Client: This site mixes exposed hydrophobic side chains with charged ones, beside a chain end. How does an antibody cover the greasy parts while satisfying the polar groups? The target is a SpoVT-AbrB domain-containing protein from Pseudoalteromonas.

Target: MFFKTTVWSSGKPNNITGAGFGIRIPKEIKENIFSEQWGHVLIKTNNHSFKVDITPGFWNKCNELRNPQIGLWLIENKLNHWKSGFPSEVGVEYLGSQDFKLTTI

Starting antibody Fv: VH: QVQLVQSGAEVKKPGASVKVSCKASGYTSGDYATSWVRQAPGQGIEWMGWIFLNIGYQNYAQKVQGRVTMTTDRSTSTAYMDLRSLRSDDTAVYYCARDTYKRHPNIMFIFTMDVWGQGTTVTVSS VL: DVVMTQSPLSLPVTLGQPASISCRSSQSLLLKIGINFLNWFQQRPGQSPRRLIYKGSNRSSGVPDRFSGSGSGTDFTLKISRVEAEDVGFYYCMQNFVTPLTFGGGTKVEIK

Consultant: Every structure and binding effect here is predicted; none is measured. Numbering is sequential along each chain, with H: for heavy, L: for light and no prefix for the target. The starting antibody is the parent sequence until a design improves on it.

Client: L:F37 rests on M1, and L:V98 on L95. Is L:F37→L with L:V98→D predicted to be better, worse or the same?

Consultant: Far worse. No reliable pose emerges. A smaller neighbour for M1 and a charge beside L95 may both erode hydrophobic packing.

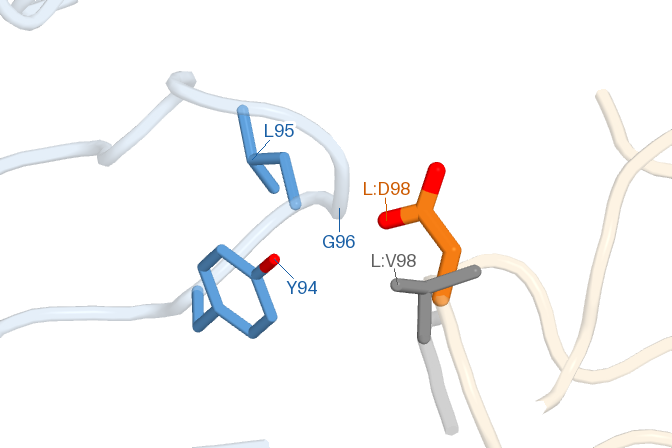
L:V98→D near Y94, L95 and G96, with the old side chain gray, the new orange and target residues blue. Each close-up shows one of several predicted models, with close polar atoms joined by dashes; the discussion ignores those that don't recur across predictions.

Client: H:Y57 touches F2 and T103 and hydrogen-bonds to E93. H:F109 touches F2 and K4, pairing backbones with F2, and L:I33 touches N32. Is binding lost with H:Y57→T, H:F109→M and L:I33→K?

Consultant: Yes, predicted binding declines. Lysine keeps N32, and threonine bonds to the T104 backbone but loses F2 and E93. Methionine only grazes F2, so uncovering that ring probably hurts.

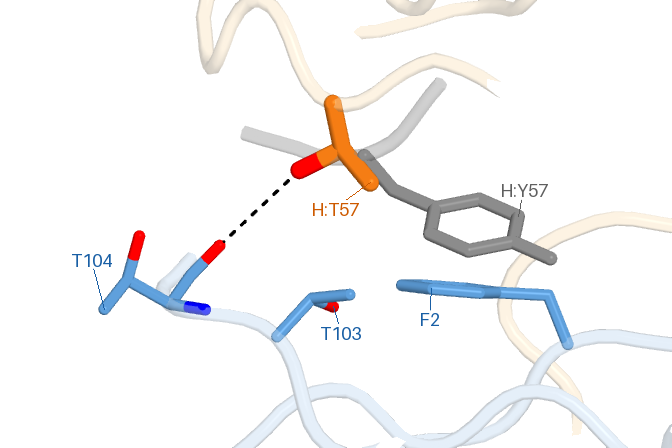
H:Y57→T near F2, T103 and T104, with the old binder overlaid on the new pose.

Client: L:L31 lies against M1, N32 and I33. Would L:L31→D, with H:F109→I by F2 and L:F37→Y by M1, be a step backward?

Consultant: Yes, modelled binding worsens. Isoleucine keeps F2 but loses K4, and tyrosine keeps M1. Aspartate hardly reaches the helix carrying N32 and I33, and seems ill suited to that partly greasy patch.

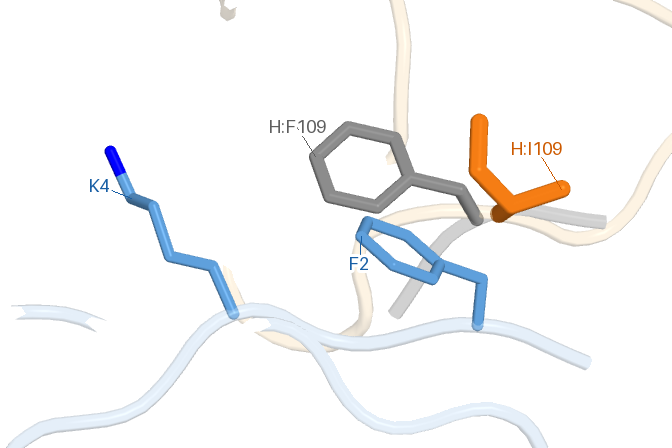
H:F109→I near F2 and K4.

Client: L:F97 touches M1 and Y94, pairing backbones with M1, while H:R103 has no lasting contact. Would the antibody bind better or worse after H:R103→K, L:L31→V and L:F97→K?

Consultant: Worse, the prediction suggests. H:K103 stays uninvolved and L:K97 keeps the backbone bond, but neither L:K97 nor L:V31 packs against M1, which may be costly.

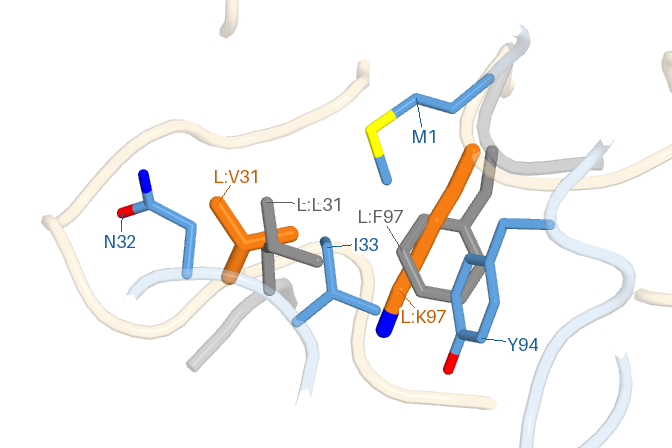
L:F97→K and L:L31→V near M1, N32, I33 and Y94.

Client: H:M108 touches M1 and I29. L:K32 touches E31 and N32 and bonds to the E31 and F34 backbones. What would you expect from H:M108→Y, L:L31→Y and L:K32→S?

Consultant: Probably stronger binding, and this becomes the parent sequence. The pose shifts, H:Y108 takes over the F2 backbone pairing, and serine merely brushes N32. L:Y31 keeps leucine's partners and adds a hydrogen bond to E28. A ring with a polar tip plausibly suits this mixed patch, though the credit cannot be divided.

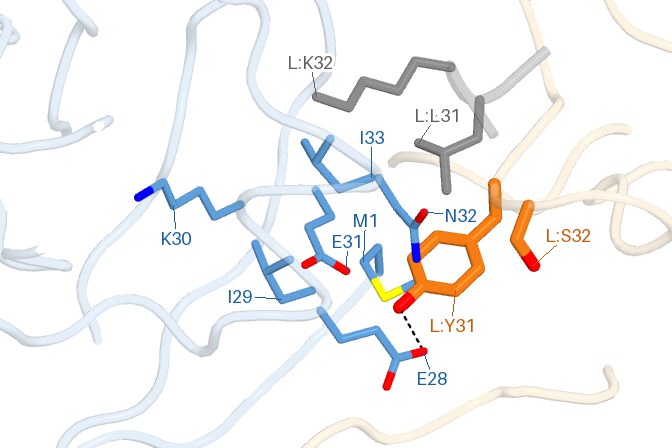
L:L31→Y and L:K32→S near M1 and the stretch from E28 to I33.

Client: H:Y57 touches F2 and bonds to E93, and L:F37 still meets M1. Is H:Y57→H with L:F37→M better, worse or the same?

Consultant: Far worse, by prediction. Histidine keeps F2 but loses E93 here, and methionine scarcely reaches M1. Either loss could matter.

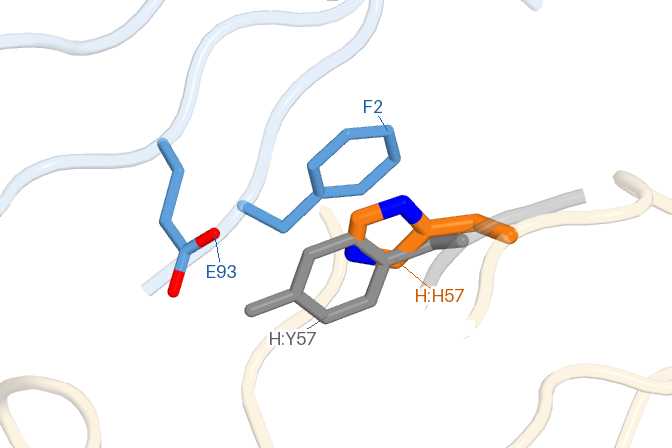
H:Y57→H near F2 and E93.

Client: H:H104 hydrogen-bonds to E28, and L:V98 touches Y94 and L95. Is binding lost with H:H104→R and L:V98→A?

Consultant: No, a gain is predicted, and both substitutions enter the parent sequence. Arginine forms a salt bridge with E28, a plausible benefit, while alanine keeps both of valine's contacts with less bulk.

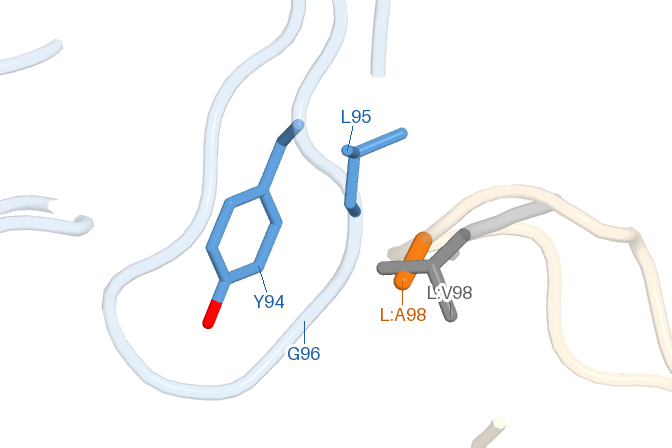
L:V98→A near Y94, L95 and G96.

Client: H:Y57 now touches F2, E93 and T103, and L:F97 touches I33 and Y94. Would H:Y57→H with L:F97→L be a step backward?

Consultant: No, more like standing still in the prediction, so the parent sequence stays. Contacts with T103 and I33 go, but histidine bonds to E93 and leucine keeps Y94 and the M1 backbone bond, which may suffice.

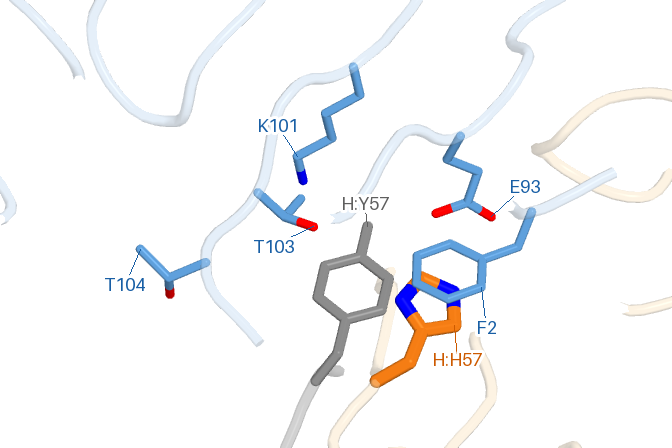
H:Y57→H near F2, E93, K101, T103 and T104.

Client: H:Y57 bonds to E93, and L:Y31 to E28. Would binding be better or worse after H:Y57→L and L:Y31→G?

Consultant: Much worse, apparently, with no dependable pose predicted. Neither replacement side chain can bond to glutamate, and glycine presumably leaves M1 and the helix uncovered.

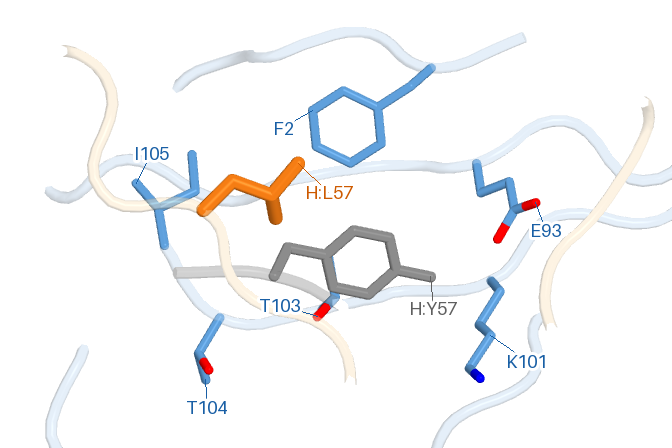
H:Y57→L near F2, E93, K101, T103, T104 and I105.

Client: H:F52 and H:Y57 both touch F2. What would you expect H:F52→I with H:Y57→H to do?

Consultant: Probably strengthen binding, and the parent sequence takes both. Isoleucine keeps F2, while histidine keeps F2, T103 and the E93 bond. H:Y108 and L:F97 regain M1. Two smaller neighbours may let the interface settle, but histidine's differing outcomes suggest that its partners matter.

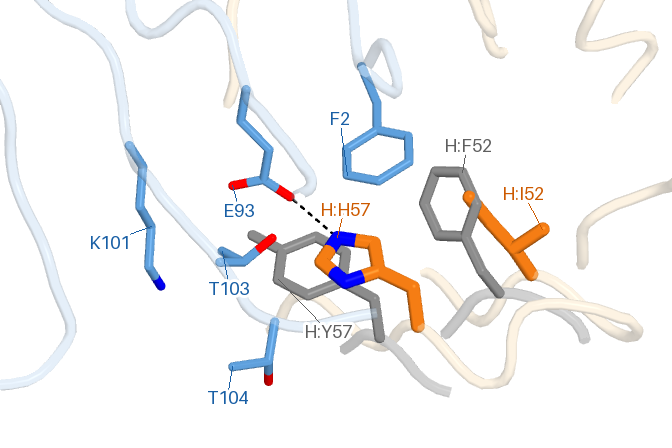
H:Y57→H and H:F52→I near F2, E93, K101, T103 and T104.

Client: Neither H:Q58 nor L:G56 steadily touches the target. Is H:Q58→A with L:G56→A better, worse or the same?

Consultant: About the same in predicted binding, probably because neither alanine engages the target either. Neither is kept.

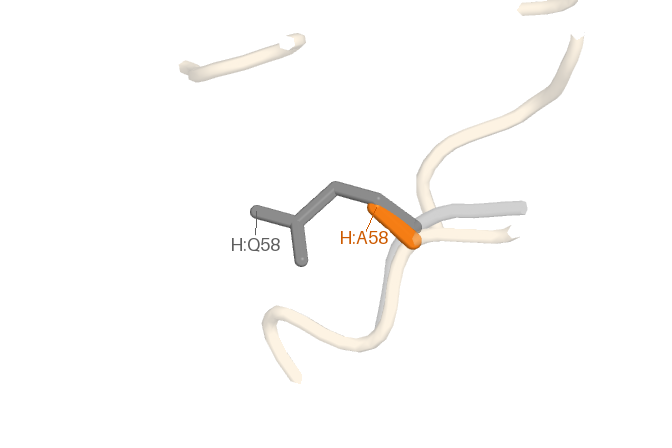
H:Q58→A, with no target residue near enough to draw.

Client: L:F97 touches M1, I33 and Y94, L:A98 touches Y94 and L95, and L:T99 pairs backbones with Y94. Is binding lost with L:F97→W, L:A98→K and L:T99→Y?

Consultant: Yes, predicted binding falls sharply, and no credible pose remains. Three larger side chains may crowd a loop that lies close against the target strand.

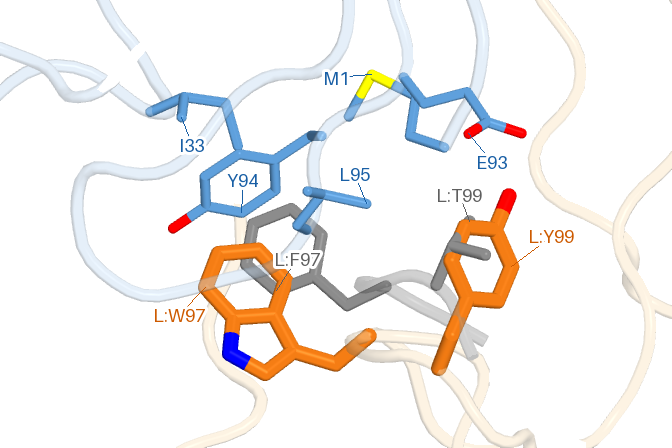
L:F97→W and L:T99→Y near M1, I33, E93, Y94 and L95.

Client: H:I107 touches E28 and I29, while L:Y31 spans M1, E28, N32 and I33. Would H:I107→L with L:Y31→I be a step backward?

Consultant: Yes, a large one in the prediction. Leucine leaves the helix and only skims F3 and K4, and isoleucine retains just N32. The hold on the helix seems to loosen from both sides.

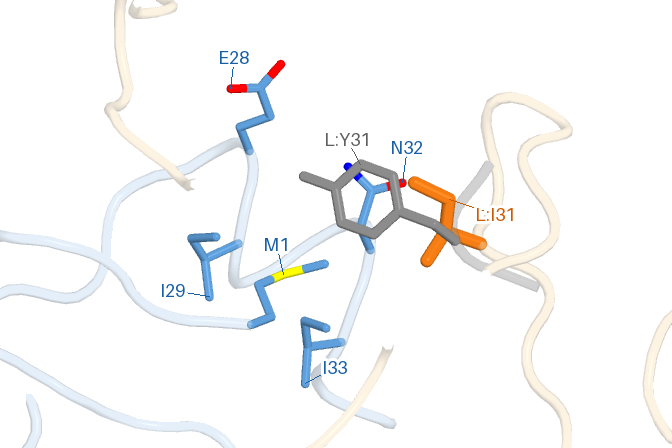
L:Y31→I near M1, E28, I29, N32 and I33.

Client: H:H57 bonds to E93, H:I107 meets the helix, and L:T99 pairs with Y94. Better or worse after H:H57→F, H:I107→L and L:T99→K?

Consultant: Far worse, as modelled. Phenylalanine keeps the packing but cannot hydrogen-bond to E93, and leucine loses I29. Lysine gains a salt bridge with E93 but sits near the positive K101, which may offset it.

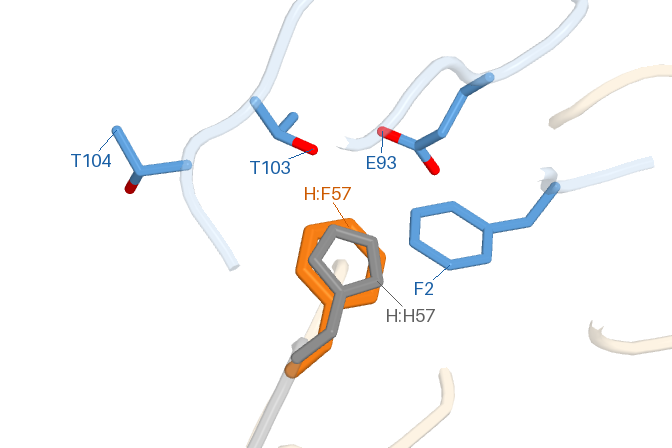
H:H57→F near F2, E93, T103 and T104.

Client: H:F109 again touches F2 and pairs with its backbone, and L:Y31 bonds to E28. What would you expect from H:F109→L and L:Y31→L?

Consultant: Probably much weaker binding. H:L109 keeps only the backbone bond, and L:L31 loses M1 and E28. H:I107 also leaves the helix. Leucine may simply lack the reach of these rings.

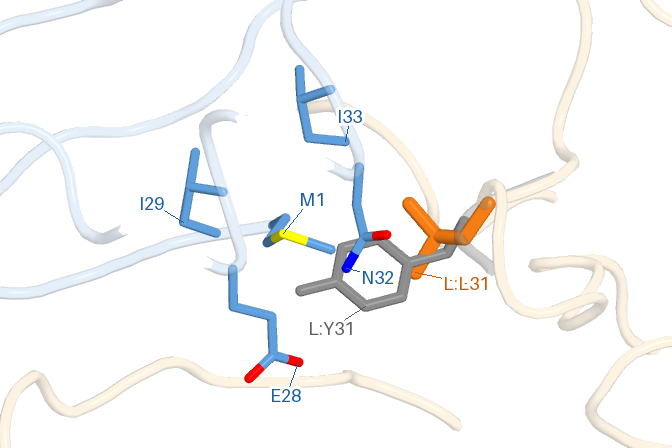
L:Y31→L near M1, E28, I29, N32 and I33.

Client: With H:I107 and L:Y31 on the helix and H:F109 on F2, is H:I107→F, H:F109→P and L:Y31→W better, worse or the same?

Consultant: Far worse in predicted binding. Phenylalanine adds M1 and F3, and tryptophan keeps tyrosine's packing without the E28 bond. Proline has no backbone NH to donate and loses F2, though H:Y108 takes up that pairing. Wider packing apparently cannot make up for these changes.

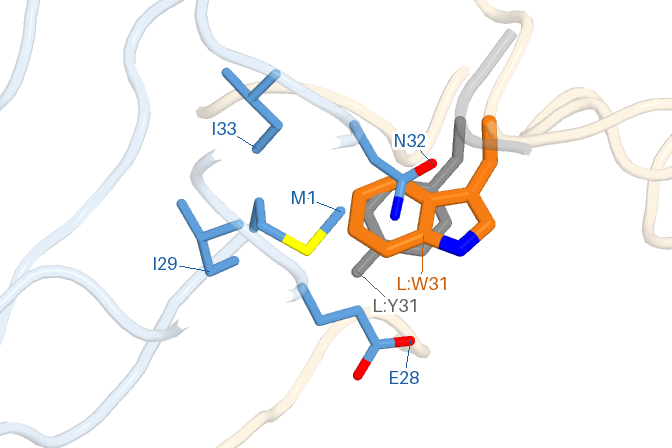
L:Y31→W near M1, E28, I29, N32 and I33.

Client: Which design is best overall?

Consultant: The one combining H:F52→I, H:Y57→H, H:H104→R, H:M108→Y, L:L31→Y, L:K32→S and L:V98→A. Its modelled interface is confident, and its predicted binding is far better than at the start.

Final Fv: VH: QVQLVQSGAEVKKPGASVKVSCKASGYTSGDYATSWVRQAPGQGIEWMGWIILNIGHQNYAQKVQGRVTMTTDRSTSTAYMDLRSLRSDDTAVYYCARDTYKRRPNIYFIFTMDVWGQGTTVTVSS VL: DVVMTQSPLSLPVTLGQPASISCRSSQSLLYSIGINFLNWFQQRPGQSPRRLIYKGSNRSSGVPDRFSGSGSGTDFTLKISRVEAEDVGFYYCMQNFATPLTFGGGTKVEIK

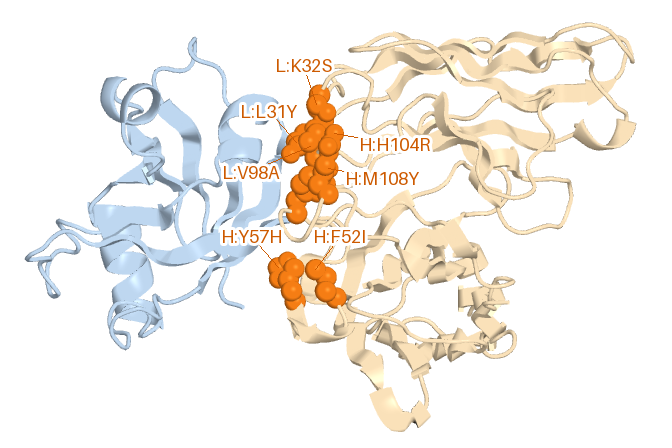
The final complex, with the target pale blue, the binder pale orange and side chains changed from the start as orange spheres.

Client: What does this target want from a binder?

Consultant: The predictions favor hydrophobic cover for M1 and F2, with polar partners for the nearby glutamates. L:F37, L:F97, H:Y108 and H:I110 surround M1, while H:I52, H:H57 and H:F109 cover F2. Backbone bonds from L:F97, H:F109 and L:T99 hold M1, F2 and Y94.

On the helix, they favor isoleucine at H:107 and tyrosine at L:31, which both packs and bonds to E28. Arginine at H:104 accompanies a gain, though its salt bridge is not evident in the final model. H:57 suits a ring that can bond to E93, either histidine or tyrosine, and L:98 suits a small nonpolar side chain.

Avoid losing the glutamate hydrogen bonds, stripping the rings from H:109 or L:37, and loading L:97 to L:99 with bulk or charge. These substitutions all come in combinations, so each single-position preference remains an inference.